Tuning a minibinder against an iron-containing alcohol dehydrogenase-like domain

The starting design is a 70-residue minibinder, two helices joined by an acidic loop. Its target is an Fe-containing alcohol dehydrogenase-like C-terminal domain-containing protein from Alphaproteobacteria.

Target sequence: MQARGQMMAAGMMGAVAFQKGLGAIHALSHPIGAIHGTHHGTTNAVCMPAVLRLNAPAIAARFDRAGGYIGIDGGFAGFQAFVDEFNASLGIPQTLAEIGVTDPDFDWLVREALADPSCGGNPIPLTVENVRCLLLELL

Starting design: NSRRRRLRRLLLEALEEAMELMLELVAIILDDDDDDDYSEEAIEIMRRLFRRLKRIGRRVKELKAEARNQ

Predicted starting complex, target first:
Amino acid sequence: MQARGQMMAAGMMGAVAFQKGLGAIHALSHPIGAIHGTHHGTTNAVCMPAVLRLNAPAIAARFDRAGGYIGIDGGFAGFQAFVDEFNASLGIPQTLAEIGVTDPDFDWLVREALADPSCGGNPIPLTVENVRCLLLELL
Amino acid sequence: NSRRRRLRRLLLEALEEAMELMLELVAIILDDDDDDDYSEEAIEIMRRLFRRLKRIGRRVKELKAEARNQ
Repeated sequence: MQARGQMMAAGMMGAVAFQKGLGAIHALSHPIGAIHGTHHGTTNAVCMPAVLRLNAPAIAARFDRAGGYIGIDGGFAGFQAFVDEFNASLGIPQTLAEIGVTDPDFDWLVREALADPSCGGNPIPLTVENVRCLLLELL
Repeated sequence: NSRRRRLRRLLLEALEEAMELMLELVAIILDDDDDDDYSEEAIEIMRRLFRRLKRIGRRVKELKAEARNQ
């Protein structure tokens, strides 16, 4: 029985490992949406700038190279600016409170984000501390 | 009113499409090729995705400008 449960968990972790990208976005937006009923795309958009900043040490060089090929002036910083301008054009606020996340249970959100299948797909390993920092920045 | 509901629906649809395209673009940029350059196919896909993102951004601005002028 325990071996079957561990095998199922290992399968889930394998699926998360195939989801490359910005895993912290869904790791945050899944529990936030479930508890606070926020719109999925809006929650992701609010989280995106902070998640890009968290991952910058791991991803900036790849964005700089890709930016040269696809016309993103300024590489990673240029992509950050594009995201900021895109959010502004849609009226996306900078905080989760502004989209209805009021009085959240921080400890619960941190635990749920770290347990989320998307967590392992984030370039920077997610920890209690950096998820807590993300939430503090976003609230 | 039905106009405001339609605008909100169109903006939310644009947002959802854009977020999916952004995450797809990021995933391709971050694909596991440490020292290798991107293939020509990957570059073309990334260019197409970024152009679509810019087009969505222009459409959003146009939709909001039209609503303010009504």

Every structure and outcome here comes from computation, with no affinity measured.

The binder's first helix lays L15, A18, M19, M22, V26, I29 and L30 along a largely hydrophobic surface that includes the target's M48, F63, F79, F86 and L90. Binder Y38, in the loop, rests against target R65, A66 and Y69. The second helix runs past the target's I70, I72, F82 and F86. Each trial makes one mutation in the parent sequence, meaning the best design so far, and is compared with that parent.

Trial 1. G57K replaces a glycine in the binder's second helix that only grazes target F86. Is the variant expected to be a stronger binder? Prediction: yes, stronger. K57 packs against target F82 and F86 and forms a salt bridge with E85. Lysine probably suits this spot because its hydrocarbon stem can cover aromatic rings while its charged tip reaches the acid. It also favours a helix more than glycine does. Elsewhere, binder L11, M19 and M22 gain contacts with target L90, F86 and F82 respectively, while binder L30 loses target G21. The G57K variant becomes the parent sequence.

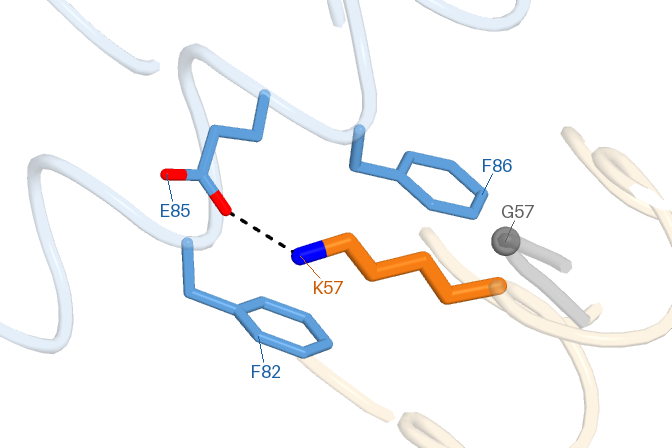
G57K with the old residue in gray, the new side chain in orange and target F82, E85 and F86 in blue. The close-ups each come from a single predicted structure, whose polar contacts are dashed; a bond that most other predictions lack is treated as absent in the text.

Trial 2. K61R changes a second-helix lysine that pairs with target E85 in the starting design but has no steady contact in the current parent. Is the variant predicted to bind more strongly? Prediction: no, it appears comparable. Arginine finds no lasting partner either, perhaps because binder K57 now engages E85. The parent keeps K61.

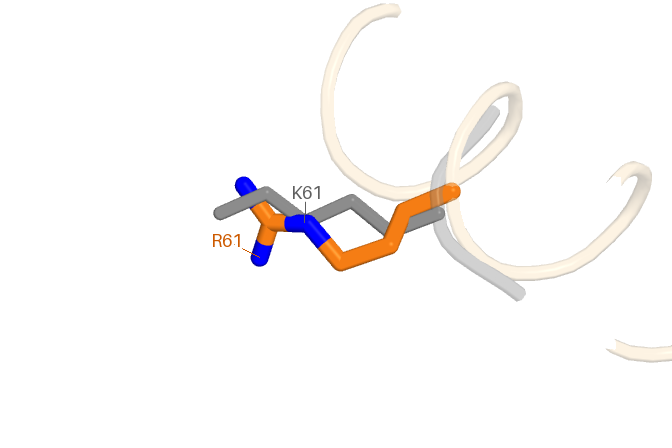
K61R, with no target residue close enough to be drawn.

Trial 3. Y38F removes the hydroxyl from the loop tyrosine that lies against target R65, A66 and Y69. Does this compromise modelled recognition of the target? Prediction: no, recognition is essentially unaffected. F38 keeps those contacts and adds target R62, which suggests that the hydroxyl contributes little. Y38 stays.

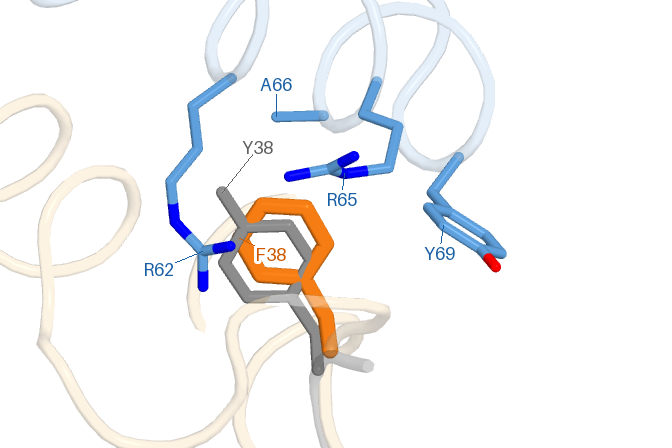
Y38F beside target R62, R65, A66 and Y69.

Trial 4. E41Q neutralises a second-helix glutamate with no consistent target contact. Does it favour or disfavour predicted binding? Prediction: neither, it seems. The glutamine is just as unengaged, so the charge here probably matters little to the interface. The mutation is not carried forward.

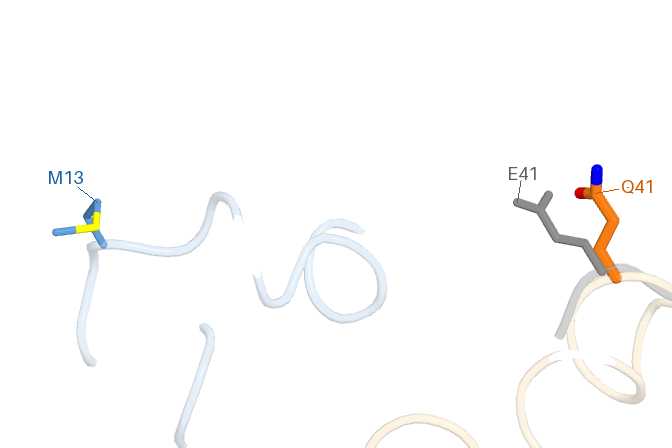
E41Q with target M13.

Trial 5. L30F puts an aromatic ring near the end of the first helix, where leucine touches target I59 and R62. Should we expect a stronger binder? Prediction: no, it binds about as well. F30 meets the same residues, while binder V26 gains target G21 and loses F63 and F79. The extra bulk seems to shift the packing without improving it, and L30 remains.

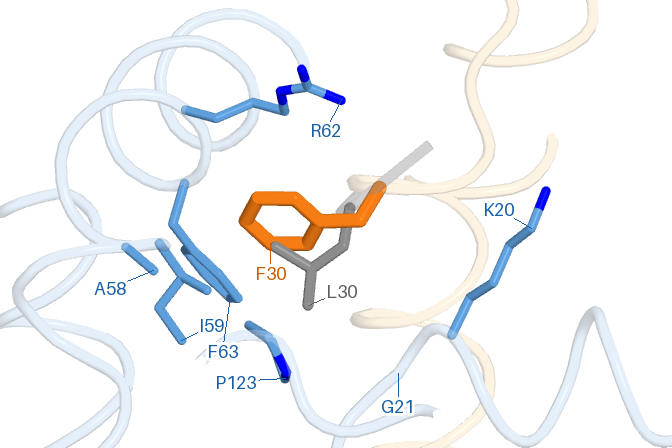
L30F amid target residues including G21, I59, R62 and F63.

Trial 6. D35E lengthens an acidic loop residue that has no stable partner on the target. Is the variant predicted to hold the target more tightly? Prediction: no, the two look comparable. E35 also goes unpaired. Its binder neighbour D34 gains a salt bridge with target R62, though an exposed ion pair on a flexible loop may be worth little. The parent is unchanged.

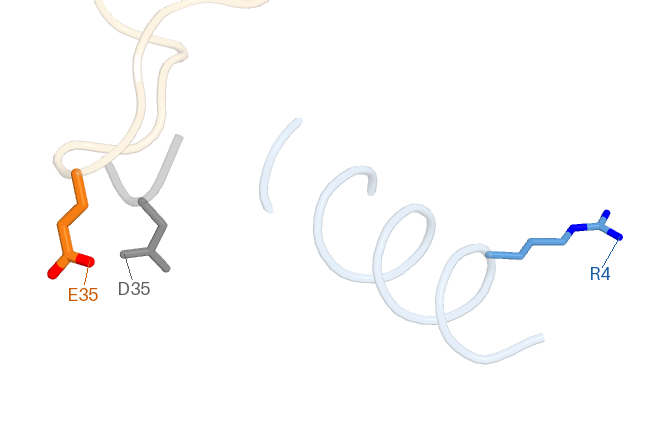
D35E with target R4.

Trial 7. F50W enlarges the second-helix aromatic that packs against target I72 and F82. Does it compromise recognition in the model? Prediction: no, recognition improves. W50 keeps that packing, reaches target F79 and makes a hydrogen bond to the backbone of G71. Tryptophan offers a broader ring system and an NH donor, which likely fit a hydrophobic patch bordered by an accessible loop backbone. Binder L30 also regains target G21, while V26 loses target F63. G57K/F50W is now the parent sequence.

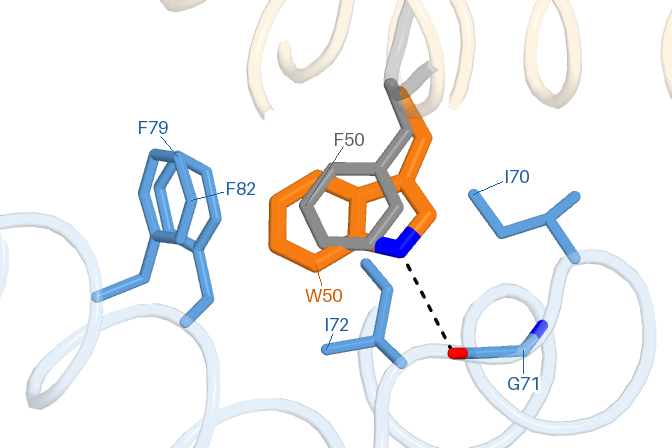
F50W with target I70, G71, I72, F79 and F82.

Trial 8. D36L makes a loop position hydrophobic where aspartate just brushes target R65. Is this expected to help binding or hinder it? Prediction: apparently neither. Leucine makes the same glancing contact, so the position probably sits too far out for either charge or hydrophobicity to count. D36 is retained.

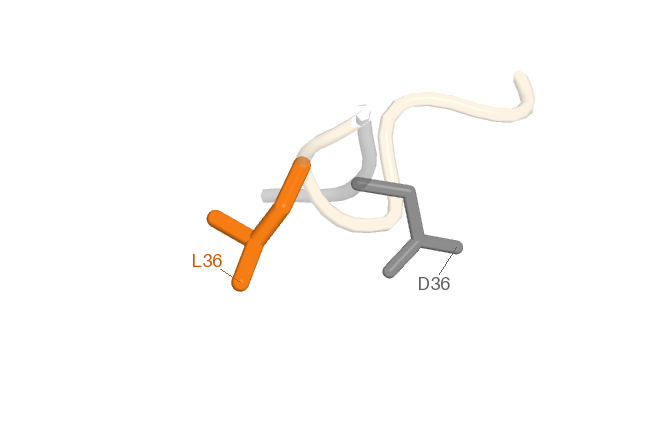
D36L, with no target residue near enough to appear.

Trial 9. I29T puts a smaller, polar side chain in the first helix, where isoleucine packs against target R62, F63 and A66. Is the variant a stronger binder in the model? Prediction: no, about as strong. T29 still touches F63 and A66, and its backbone hydrogen-bonds to R62. Binder L25 picks up target F63 and F79, and binder D37 packs against target Y69. Meanwhile binder L30 loses its contact with G21 and its backbone bond to R62, and W50 loses its bond to G71. These gains and losses may cancel. The parent keeps I29.

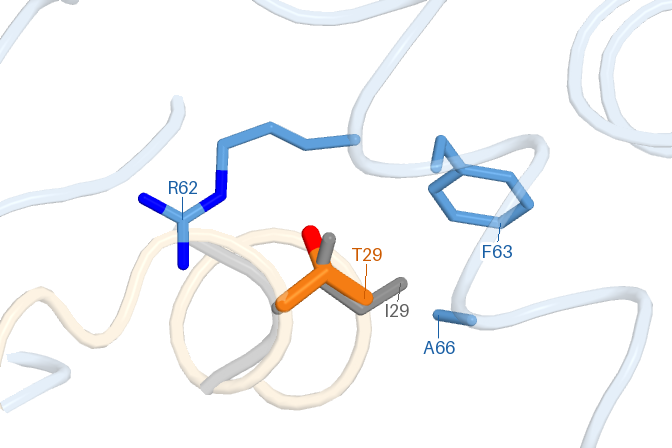
I29T against target R62, F63 and A66.

Trial 10. I43K introduces a charge in the second helix, where isoleucine leans on target Y69. Is stronger binding predicted? Prediction: no, it looks much the same. K43 also packs against Y69, presumably using its hydrocarbon stem in place of the isoleucine. I43 stays.

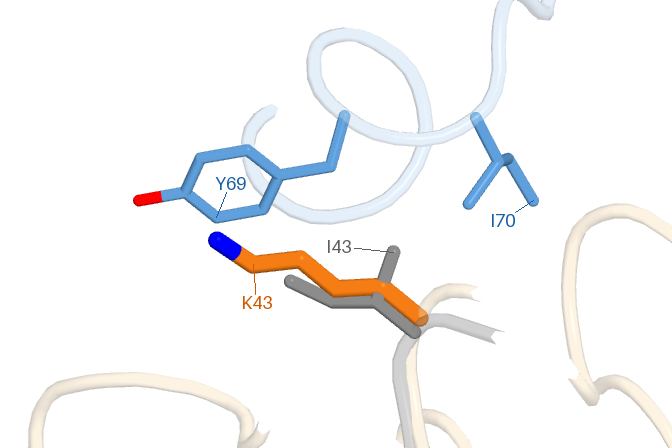
I43K beside target Y69 and I70.

Trial 11. E24I swaps a first-helix glutamate, which makes no steady target contact, for a hydrophobic residue. Is recognition expected to suffer? Prediction: no, it holds about level. I24 finds nothing to settle against, and binder L30 loses target G21. A hydrophobic side chain is unlikely to help without a surface to bury, and the mutation is set aside.

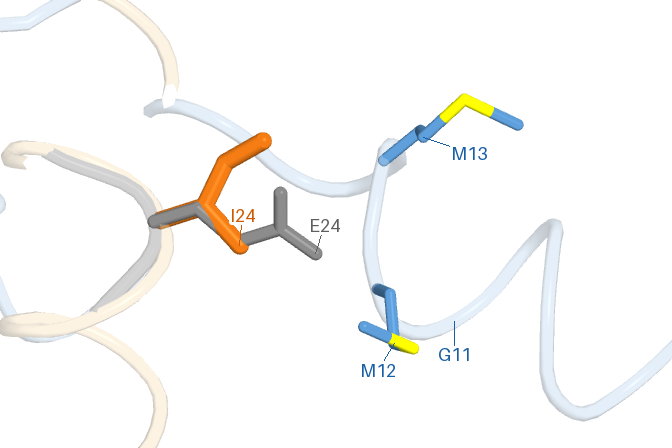
E24I with target G11, M12 and M13.

Trial 12. Y38P replaces the loop tyrosine, which touches target A66 and Y69 in this parent, with a compact, rigid proline. Does it favour or disfavour modelled binding? Prediction: neither, it appears. P38 retains Y69 but gives up A66, and binder D37 now packs against Y69 too. Since both phenylalanine and proline are tolerated, modest cover of Y69 may be all this position needs to supply. Y38 remains.

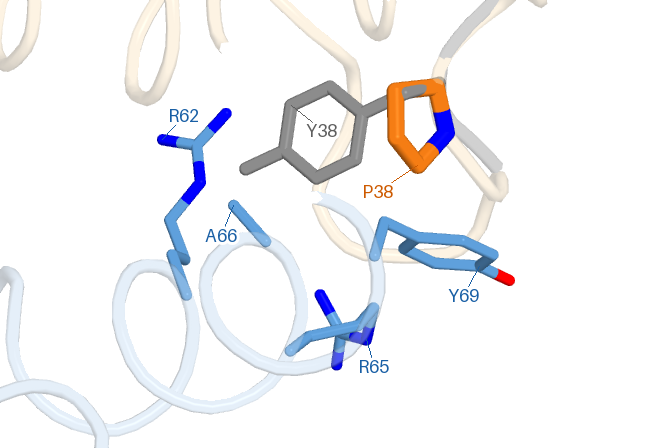
Y38P with target R62, R65, A66 and Y69.

Trial 13. E20I changes a first-helix glutamate that has no lasting contact with the target. Is this variant predicted to be a stronger binder? Prediction: no, it does about as well. Isoleucine is similarly unengaged, which probably explains the result. Elsewhere, binder V26 regains target F63 and binder L12 loses target H39. The parent keeps E20.

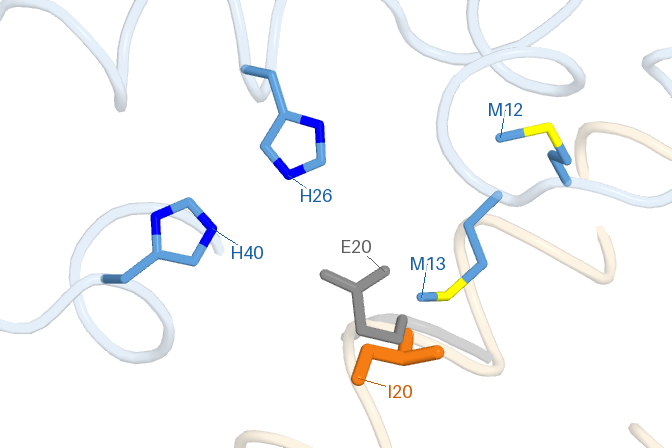
E20I with target M12, M13, H26 and H40.

Trial 14. E16N shortens and neutralises a first-helix glutamate that packs against target H39 and hydrogen-bonds to both H39 and the backbone of G41. Is the variant expected to bind more strongly? Prediction: no, it appears comparable. N16 keeps only the G41 bond, and binder K64 loses its bond to the backbone of target S89. The lost interactions seem to carry little weight. E16 stays.

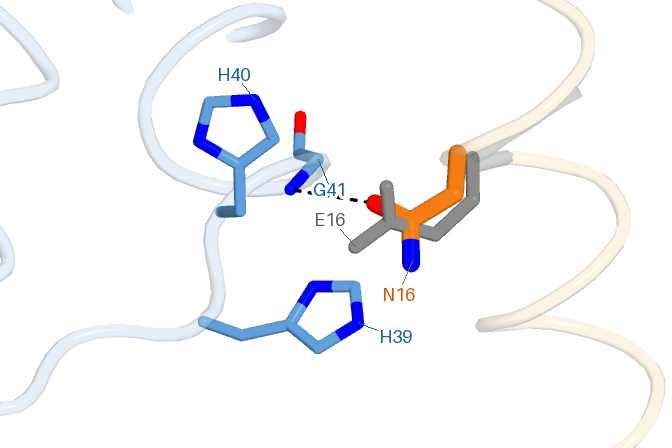
E16N beside target H39, H40 and G41.

Trial 15. I29V trims one carbon from the isoleucine that meets target R62, F63 and A66. Does it weaken predicted recognition? Prediction: no, recognition is about the same. Valine keeps those contacts, although binder W50 loses its bond to target G71. Together with threonine, this suggests that a smaller branched residue is enough here. It also hints that W50's benefit does not rest on the hydrogen bond alone. I29 is retained.

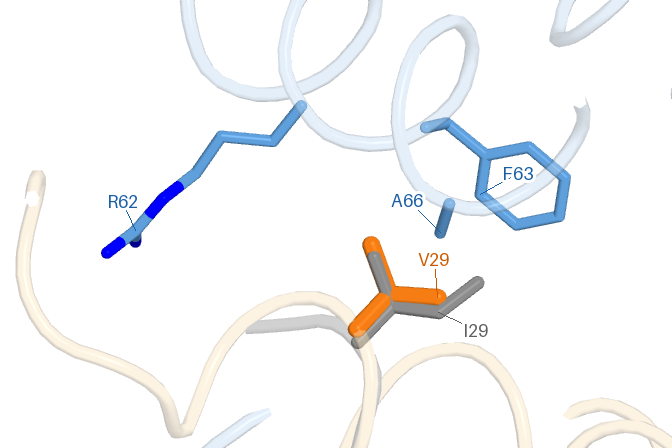
I29V against target R62, F63 and A66.

Trial 16. I43V shortens the second-helix side chain resting on target Y69. Does the model favour this for binding or disfavour it? Prediction: neither, it seems. Valine still reaches Y69. With isoleucine, lysine and valine all comparable, this contact appears to need only some hydrocarbon surface. The parent is unchanged.

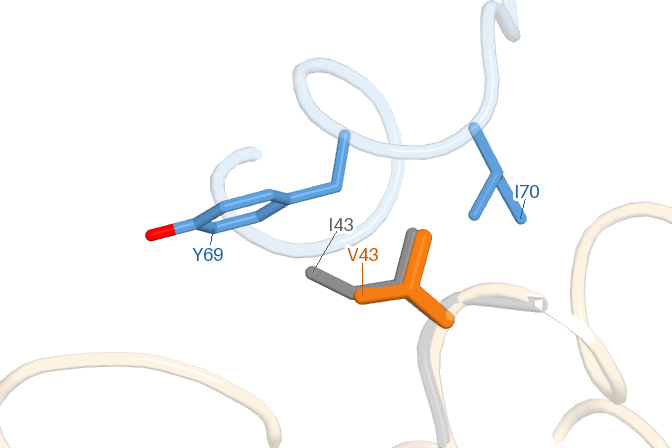
I43V beside target Y69 and I70.

Trial 17. E24Q removes the charge from the unengaged first-helix glutamate while preserving its size. Is a stronger binder predicted? Prediction: no, it is roughly equal. Q24 makes no steady contact, just like glutamate and isoleucine, so this position seems to lie outside the working interface. E24 remains.

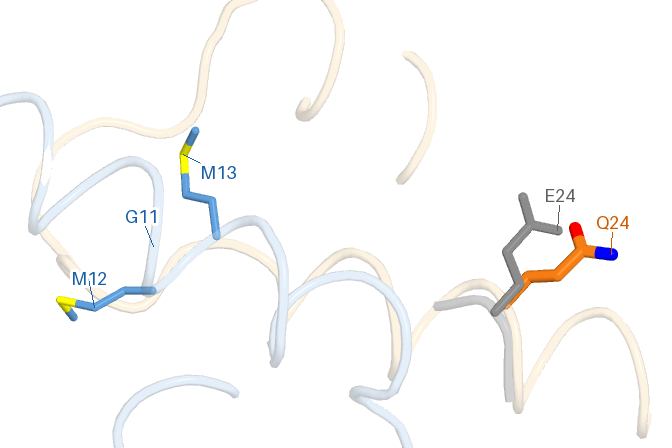
E24Q with target G11, M12 and M13.

Trial 18. E16Q substitutes a same-length amide for the glutamate that engages target H39 and the G41 backbone. Is the variant predicted to bind the target more strongly? Prediction: no, it appears comparable. Like asparagine, glutamine lets go of H39 but keeps the bond to G41. The H39 interaction therefore looks dispensable, while the need for the G41 bond is untested. The parent keeps E16.

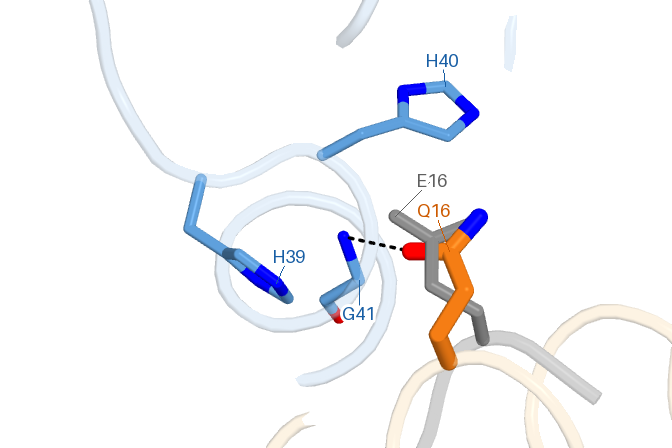
E16Q beside target H39, H40 and G41.

The best design overall is G57K/F50W. It is predicted to bind more strongly than the starting design, and its interface is modelled with confidence.

Final design: NSRRRRLRRLLLEALEEAMELMLELVAIILDDDDDDDYSEEAIEIMRRLWRRLKRIKRRVKELKAEARNQ

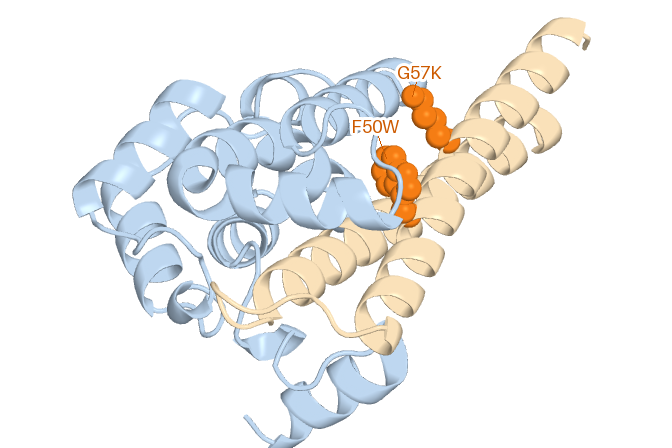
The final complex, with the target in pale blue, the binder in pale orange and the changed side chains, W50 and K57, as orange spheres.

What does this target want from a binder? The predictions favour fuller coverage of its aromatic patch at F79, F82 and F86, using side chains that also meet a polar partner at the edge. At binder position 50, that means a large aromatic such as tryptophan, within reach of the target's G71 backbone. At 57, it means a long, positively charged residue such as lysine, lying across F82 and F86 towards E85.

Hydrophobic binder residues form much of the remaining modelled interface: L15, A18, M19, M22, L23 and V26 on the first helix, and M46, L53, I56 and V60 on the second. None is mutated here, so the case for keeping them rests on their contacts. Binder positions 29, 30, 38 and 43 accept some variety as long as they offer nonpolar surface, and position 16 accepts an acid or an amide.

No mutation tried is predicted to weaken binding, so the cautions concern missed opportunities. The predictions argue against leaving glycine at 57 or settling for phenylalanine at 50. They also give no reason to add hydrophobic residues at 20, 24 or 36, or to adjust charged residues at 24, 35, 41 or 61, where the side chains have little or no contact with the target.